# Minibinder edits against a Bacteroidales PqqD family protein

Target, a PqqD family protein from Bacteroidales (possibly one domain of it): MRIKEGFKMRTLGNEFIIVGEGLAQVNFNKMISLNHTAAYLWQEVFGKEFTNADLVKLLLDKYEVTEEVATADVDNLVKKWIEAGLVEE

Starting 75-residue minibinder: QNLLRRYRRLSPRERRAFRLILRWYQSREVQEAIRRASPEQRREIERRFREGMENPDEAVIFINALPDELDEENQ

Predicted structure:
């Protein structure tokens, strides 16, 4: 999967938001906010083809978490990215 | 009713969304976009801002991975 073209991440104070340009199927009336960890994952995979396993590896490399915790967390994150229309499969 | 009275009745999650929308609208990037916008585009931006301030939990989606370090400071 990959992040769709036309999305940009902005820092807004201590928050990270995703802004979209020209994507009609995105809820353009809704603002998407990422926490620091989600923003890190976004930055690492933006412009690349990636899998859930790639995201799990990124979490294991940076944070002190078990593979089981990282896998469950990534599964939930990716589901939300798909539901928000942020990624193409 | 003014925004302060409405803000006081919001849940903590709704208040976070409310502040994020306000900060977004006041940001340099949005203010510059408003200055360059056509009258129609400007009205659309203002409408989105007003609607978001009236229904903050409908206007923001929070997508998180692992606990945020800032959230840990609030524990």
């Amino acid at each position: 999967m990959r992040i769709k073209e036309g999305f940009k991440m902005r820092t807004l104070g201590n928050e990270f938001i995703i802004v979209g340009e020209g994507l009609a199927q995105v809820n353009f009336n809704k603002m998407i906010s990422l926490n620091h960890t989600a923003a890190y994952l976004w930055q690492e995979v933006f412009g690349k083809e990636f899998t859930n396993a790639d995201l799990v590896k990124l979490l294991l490399d940076k944070y002190e978490v078990t593979e089981e915790v990282a896998t469950a967390d990534v599964d939930n994150l990716v589901k939300k990215w798909i539901e928000a229309g942020l990624v193409e499969e | 009713q003014n925004l302060l009275r409405r803000y006081r009745r919001l849940s903590p999650r709704e208040r976070r969304a409310f502040r994020l929308i306000l900060r977004w609208y006041q940001s340099r990037e949005v203010q510059e976009a408003i200055r360059r916008a056509s009258p129609e585009q400007r009205r659309e931006i203002e409408r989105r801002f007003r609607e978001g301030m009236e229904n903050p939990d409908e206007a923001v989606i929070f997508i998180n991975a692992l606990p945020d370090e800032l959230d840990e400071e609030n524990q």

Every structure and outcome here is computed, and none comes from a binding experiment.

## E44I

This binder mutant scores level with its parent, the best design so far, which here is the starting sequence. E44 in helix 4 has no lasting hold on the target, and isoleucine only grazes target V26 and N27, probably burying too little surface to matter.

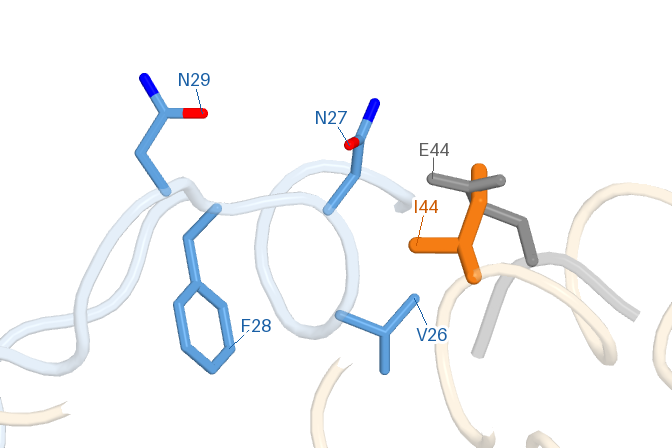
E44I near target V26, N27, F28 and N29, with the old side chain gray, the new one orange and the target's residues blue. Only one of the repeated predictions is pictured each time, with dashes for its possible hydrogen bonds; the text follows the consensus of the predictions, so the two can differ.

## R48Q

R48Q outperforms the parent in silico. In helix 4, R48 rests against target F28. Glutamine keeps that contact, adds N29 and hydrogen-bonds to the F28 backbone. Binder I21 gains target M31 and binder W24 gains target L12 and I17, while binder L20 and I61 lose target M31 and K30, respectively. A shorter, neutral amide may fit this target loop better and let helix 2 settle. This mutant becomes the parent.

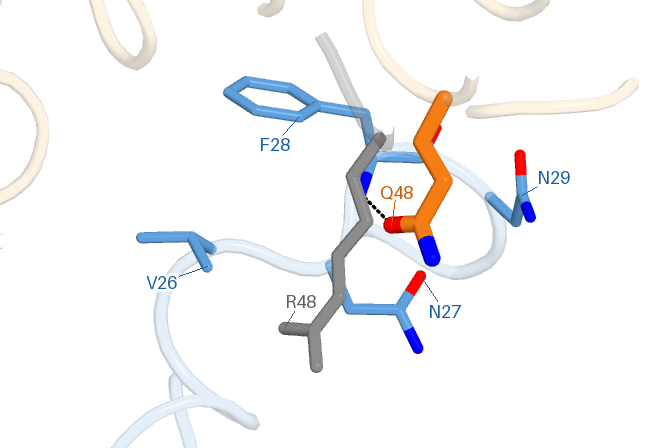
R48Q beside target V26, N27, F28 and N29.

## L70D

Predicted affinity is essentially unchanged. Neither leucine nor aspartate at this binder loop position engages the target consistently, so the new charge has no evident partner. The edit is not kept.

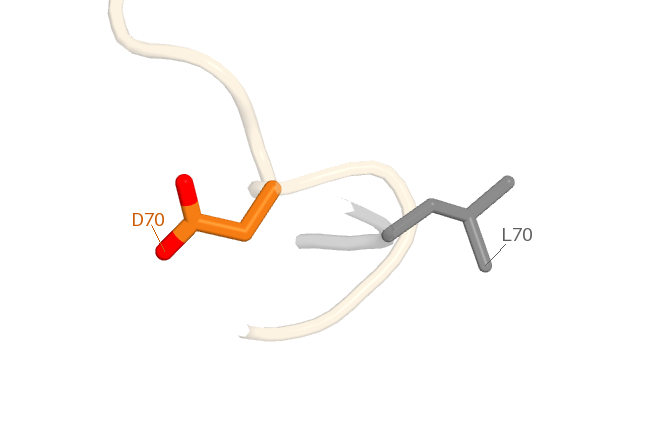
L70D, with the old binder laid onto the new pose and no target residue near enough to draw.

## E29P/R47K

The pair ranks alongside the parent and is set aside. E29 in binder helix 3 forms a salt bridge with target R10. Proline touches R10 but has no charge to pair with it, which suggests the bridge is dispensable. Position 47 in helix 4 stays clear of the target with either basic residue.

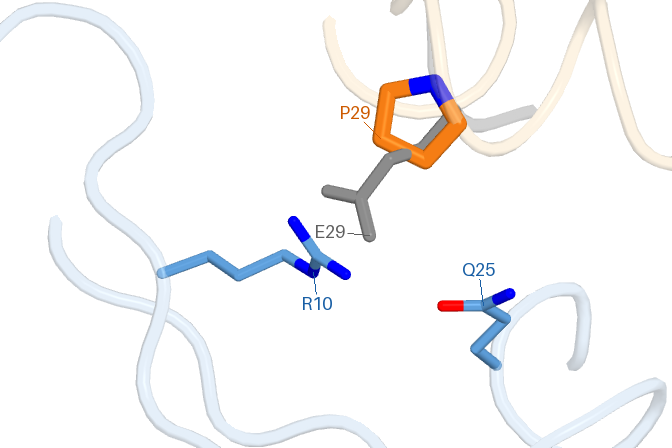
E29P with target R10 and Q25.

## E58A/L70I

The modelled interface holds steady, and so does the parent. Both edits lie in binder loops. Position 58 only brushes target N29 as glutamate or alanine, and neither hydrophobic side chain at 70 finds a stable partner.

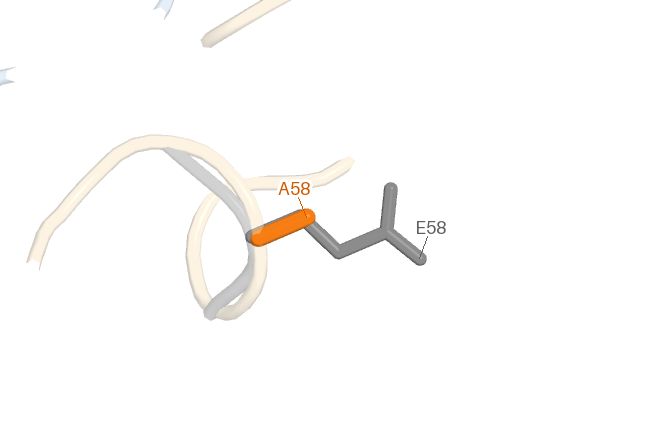
E58A, with no target residue near enough to draw.

## Q41N

Q41N scores on a par with the parent and is dropped. Both amides lean on target L23 from helix 4, so that contact survives the loss of one methylene. A new hydrogen bond from binder E29 to target Q25 brings no net benefit.

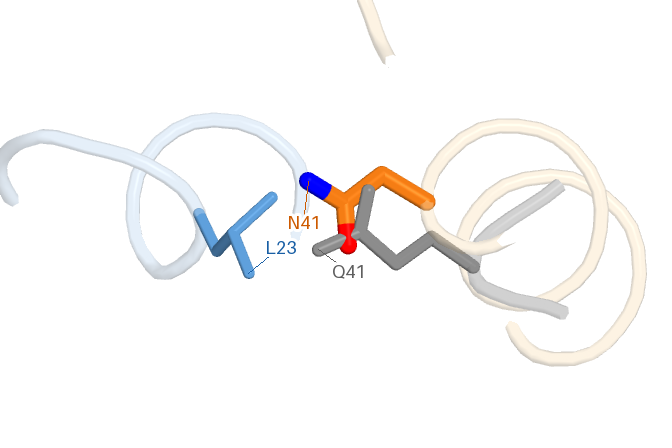
Q41N next to target L23.

## Q48I/F49L

This mutant ranks far worse, and the parent stands. In helix 4, Q48 and F49 both meet target F28. Isoleucine cannot make the side-chain hydrogen bond to the F28 backbone and only skims target V26, while L49 loses touch with the target. Binder I21 also lets go of target M31, and binder W24 of target L12 and V19. Weakened packing around F28 probably unsettles helix 2, though the blame cannot be divided between the edits.

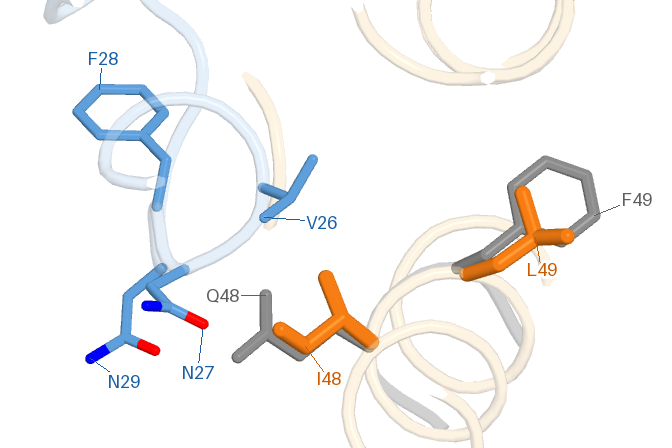
Q48I/F49L facing target V26, N27, F28 and N29.

## E51K

E51K makes no appreciable difference in silico and is not retained. From helix 4, lysine lies against target N29, which glutamate hardly reaches. Meanwhile binder Q48 loses its hydrogen bond and its contacts with target F28 and N29. The new contact may compensate, or that bond alone may not explain the benefit of R48Q.

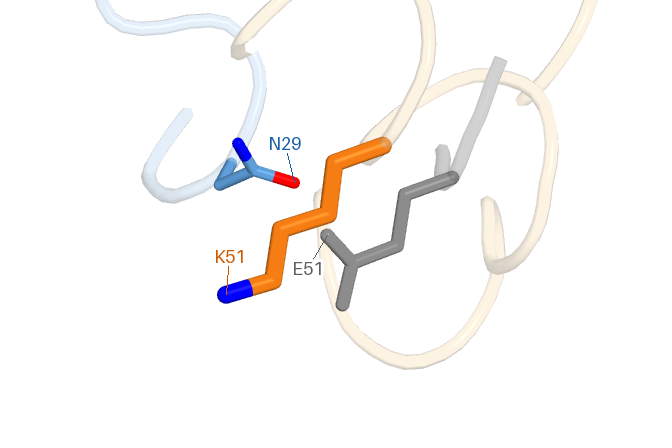
E51K beside target N29.

## F49Y

Predicted affinity stays about where it was, leaving the parent in place. Tyrosine meets target F28 from helix 4 just as phenylalanine does. The aromatic ring seems to be the useful part, with the hydroxyl merely tolerated.

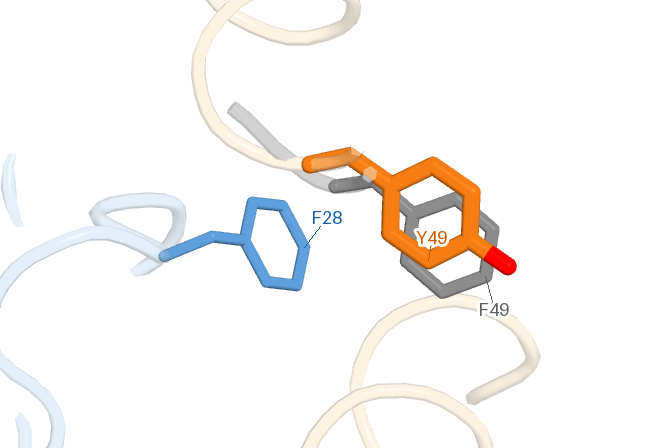
F49Y against target F28.

## E40R/E69P

The modelled interface improves with this pair. Neither position 40 in helix 4 nor 69 in the C-terminal loop engages the target directly, before or after. Nearby, binder L66 trades packing against target T37 for a backbone hydrogen bond to it, and binder D68 gains packing with target H36 and a hydrogen bond to target Y63. Binder E29 loses some contact with target R10.

Proline may steady the loop in a useful shape, and E40R changes the binder's charge, but neither edit is tested alone. Both join R48Q in the new parent.

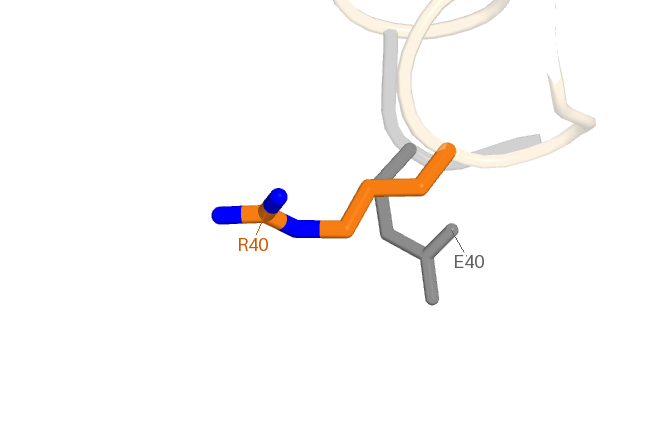
E40R, with no target residue near enough to draw.

## G52K/A65I

This pair underperforms the parent in silico and is discarded. G52 in helix 4 sits at the fringe of target F28 and N29, and lysine adds a hydrogen bond to the N29 backbone. In the binder loop, A65 nestles against target T37 and A38, and isoleucine reaches further, to L41, L59, D73, V74 and L77.

However, binder I21 loses target F28, and binder E51 and A59 lose target N29. The added bulk may displace neighbours, although either edit could be responsible.

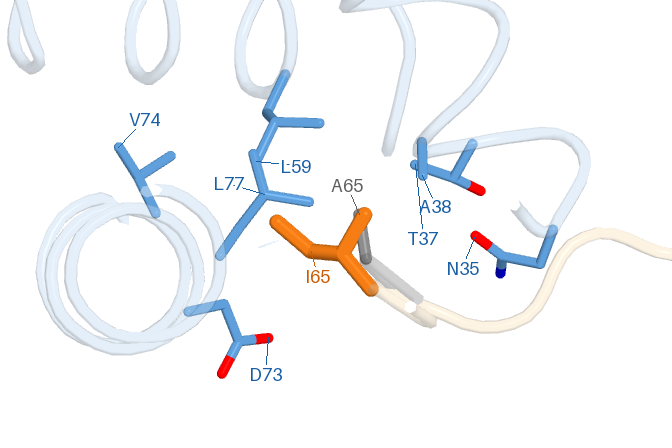
A65I among target N35, T37, A38, L59, D73, V74 and L77.

## I21L/I63M

The mutant ties with the parent, which is kept. Leucine preserves the contacts of I21 in helix 2 with target F28 and M31. On the binder strand, I63 touches target I32, L34, K80 and W81. Methionine exchanges L34 and W81 for L86 and keeps the backbone pairing with target S33. Both sites appear to accept a hydrophobic residue of similar size.

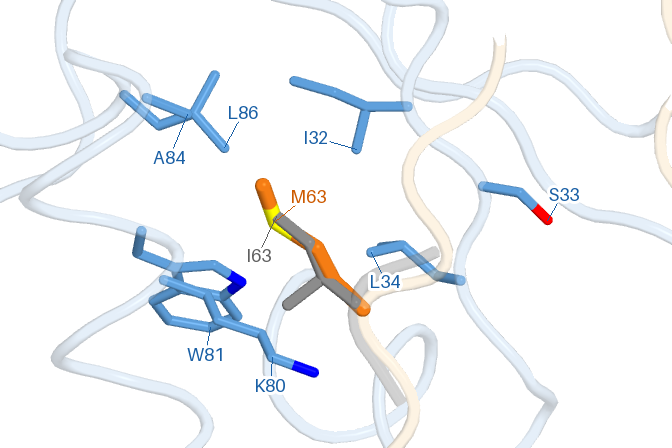
I63M with target I32, S33, L34, K80, W81, A84 and L86.

## V60R

Predicted affinity is far lower, so V60R is not adopted. V60 on the binder strand makes only glancing contact with target M31 and S33. Arginine adds a salt bridge to target E15 and a hydrogen bond to S33, so the contacts do not explain the drop. Possibly a long, charged side chain is costly to fit here, or the strand needs valine's β-branched shape.

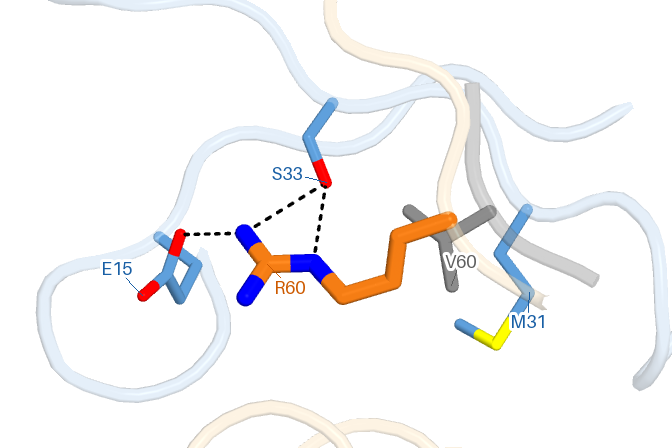
V60R near target E15, M31 and S33.

## L20V/I21V

Together these helix 2 edits score much like the parent and are left out. Position 20 keeps target E15 and swaps I17 for M31, while 21 keeps target F28 and gives up M31. The smaller side chains seem to cover the patch adequately between them.

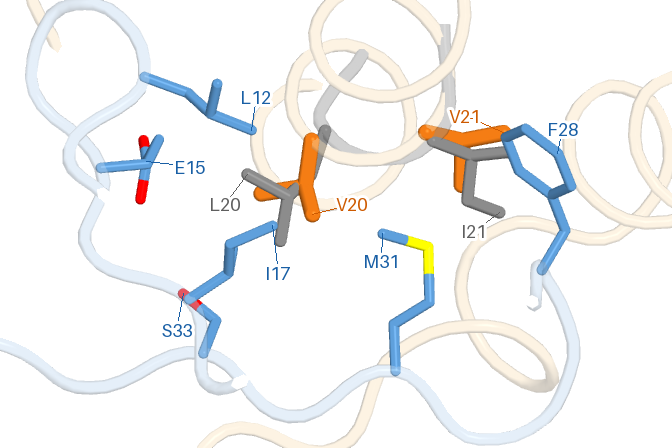
L20V/I21V facing target L12, E15, I17, F28, M31 and S33.

## L66I/L70S

The modelled interface neither improves nor deteriorates, and the parent remains. In the binder loop, I66 retains leucine's backbone hydrogen bonds to target N35, T37 and D73 and its packing with L59, Y63, V65 and D73, adding T37. Either isomer appears to suit the site. Position 70, which touches target H36 in this parent, does so as serine too.

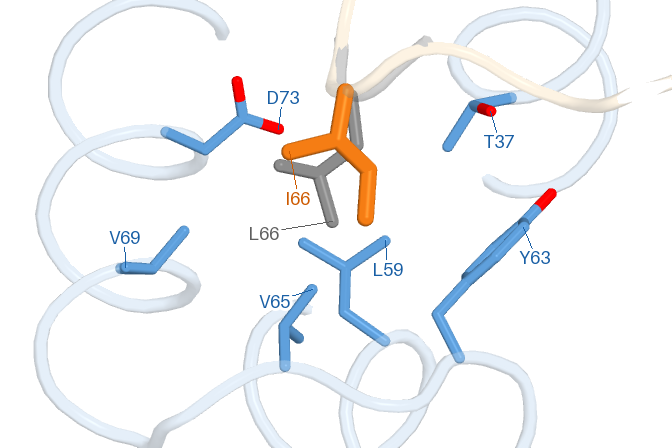
L66I among target T37, L59, Y63, V65, V69 and D73.

## L70D on the E40R/R48Q/E69P parent

L70D again ranks even with its parent and is not carried forward. Aspartate keeps the contact with target H36, and its backbone gains a hydrogen bond to target N14. This loop position seems largely indifferent to side-chain chemistry.

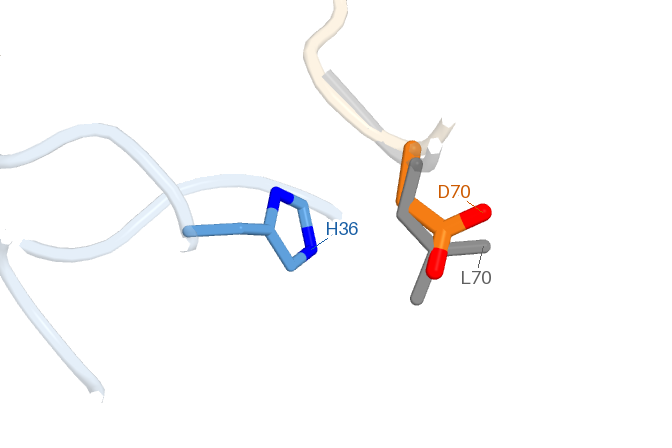
L70D beside target H36.

## I63W

I63W scores below the parent and is passed over. Tryptophan keeps isoleucine's contacts with target I32, L34, K80 and W81, and the strand pairing with S33, while adding A84 and L86. Yet binder A59 loses target N29, and binder L66 loses target Y63. Since methionine is tolerated here alongside I21L, the rigid indole may be too bulky, shifting the loops on either side.

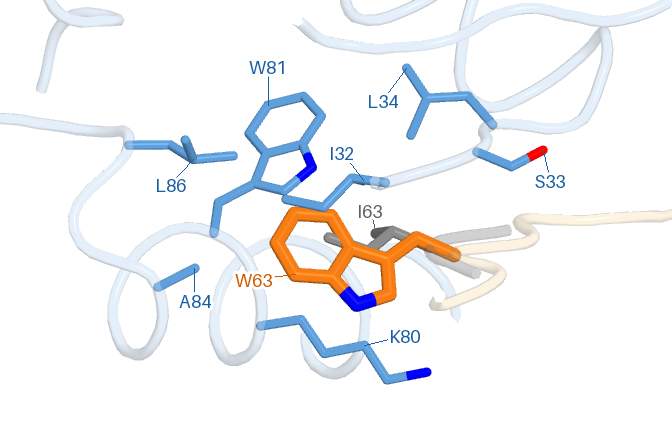
I63W with target I32, S33, L34, K80, W81, A84 and L86.

## The resulting design

The best design is E40R/R48Q/E69P, which ranks far better than the start and has a confidently predicted interface.

Its sequence: QNLLRRYRRLSPRERRAFRLILRWYQSREVQEAIRRASPRQRREIERQFREGMENPDEAVIFINALPDPLDEENQ

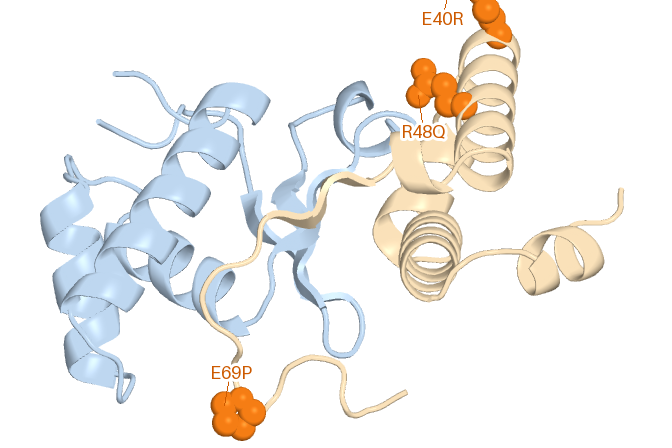
The final complex, with the target pale blue, the binder pale orange and side chains that differ from the start as orange spheres.

## What this target wants

The predictions favor a binder whose residues 59–63 pair backbone to backbone with target M31 and S33, with valine at 60 and a medium-sized hydrophobic residue at 63. Binder L20, I21 and W24 cover target L12, I17, V19, F28 and M31, with conservative changes tolerated at 20 and 21. Around target F28 and N29, the models prefer glutamine at binder 48 and accept either phenylalanine or tyrosine at 49.

The following binder loop does well with alanine at 65, leucine or isoleucine at 66, and D68 reaching target H36 and Y63. E40R/E69P helps as a pair, apparently indirectly, while binder positions 41, 44, 51, 58 and 70 tolerate the substitutions tried.

The predictions argue against V60R, I63W, Q48I/F49L and G52K/A65I. All but Q48I/F49L add contacts at the edited positions and still rank worse, so extra contact alone is a poor guide on this target.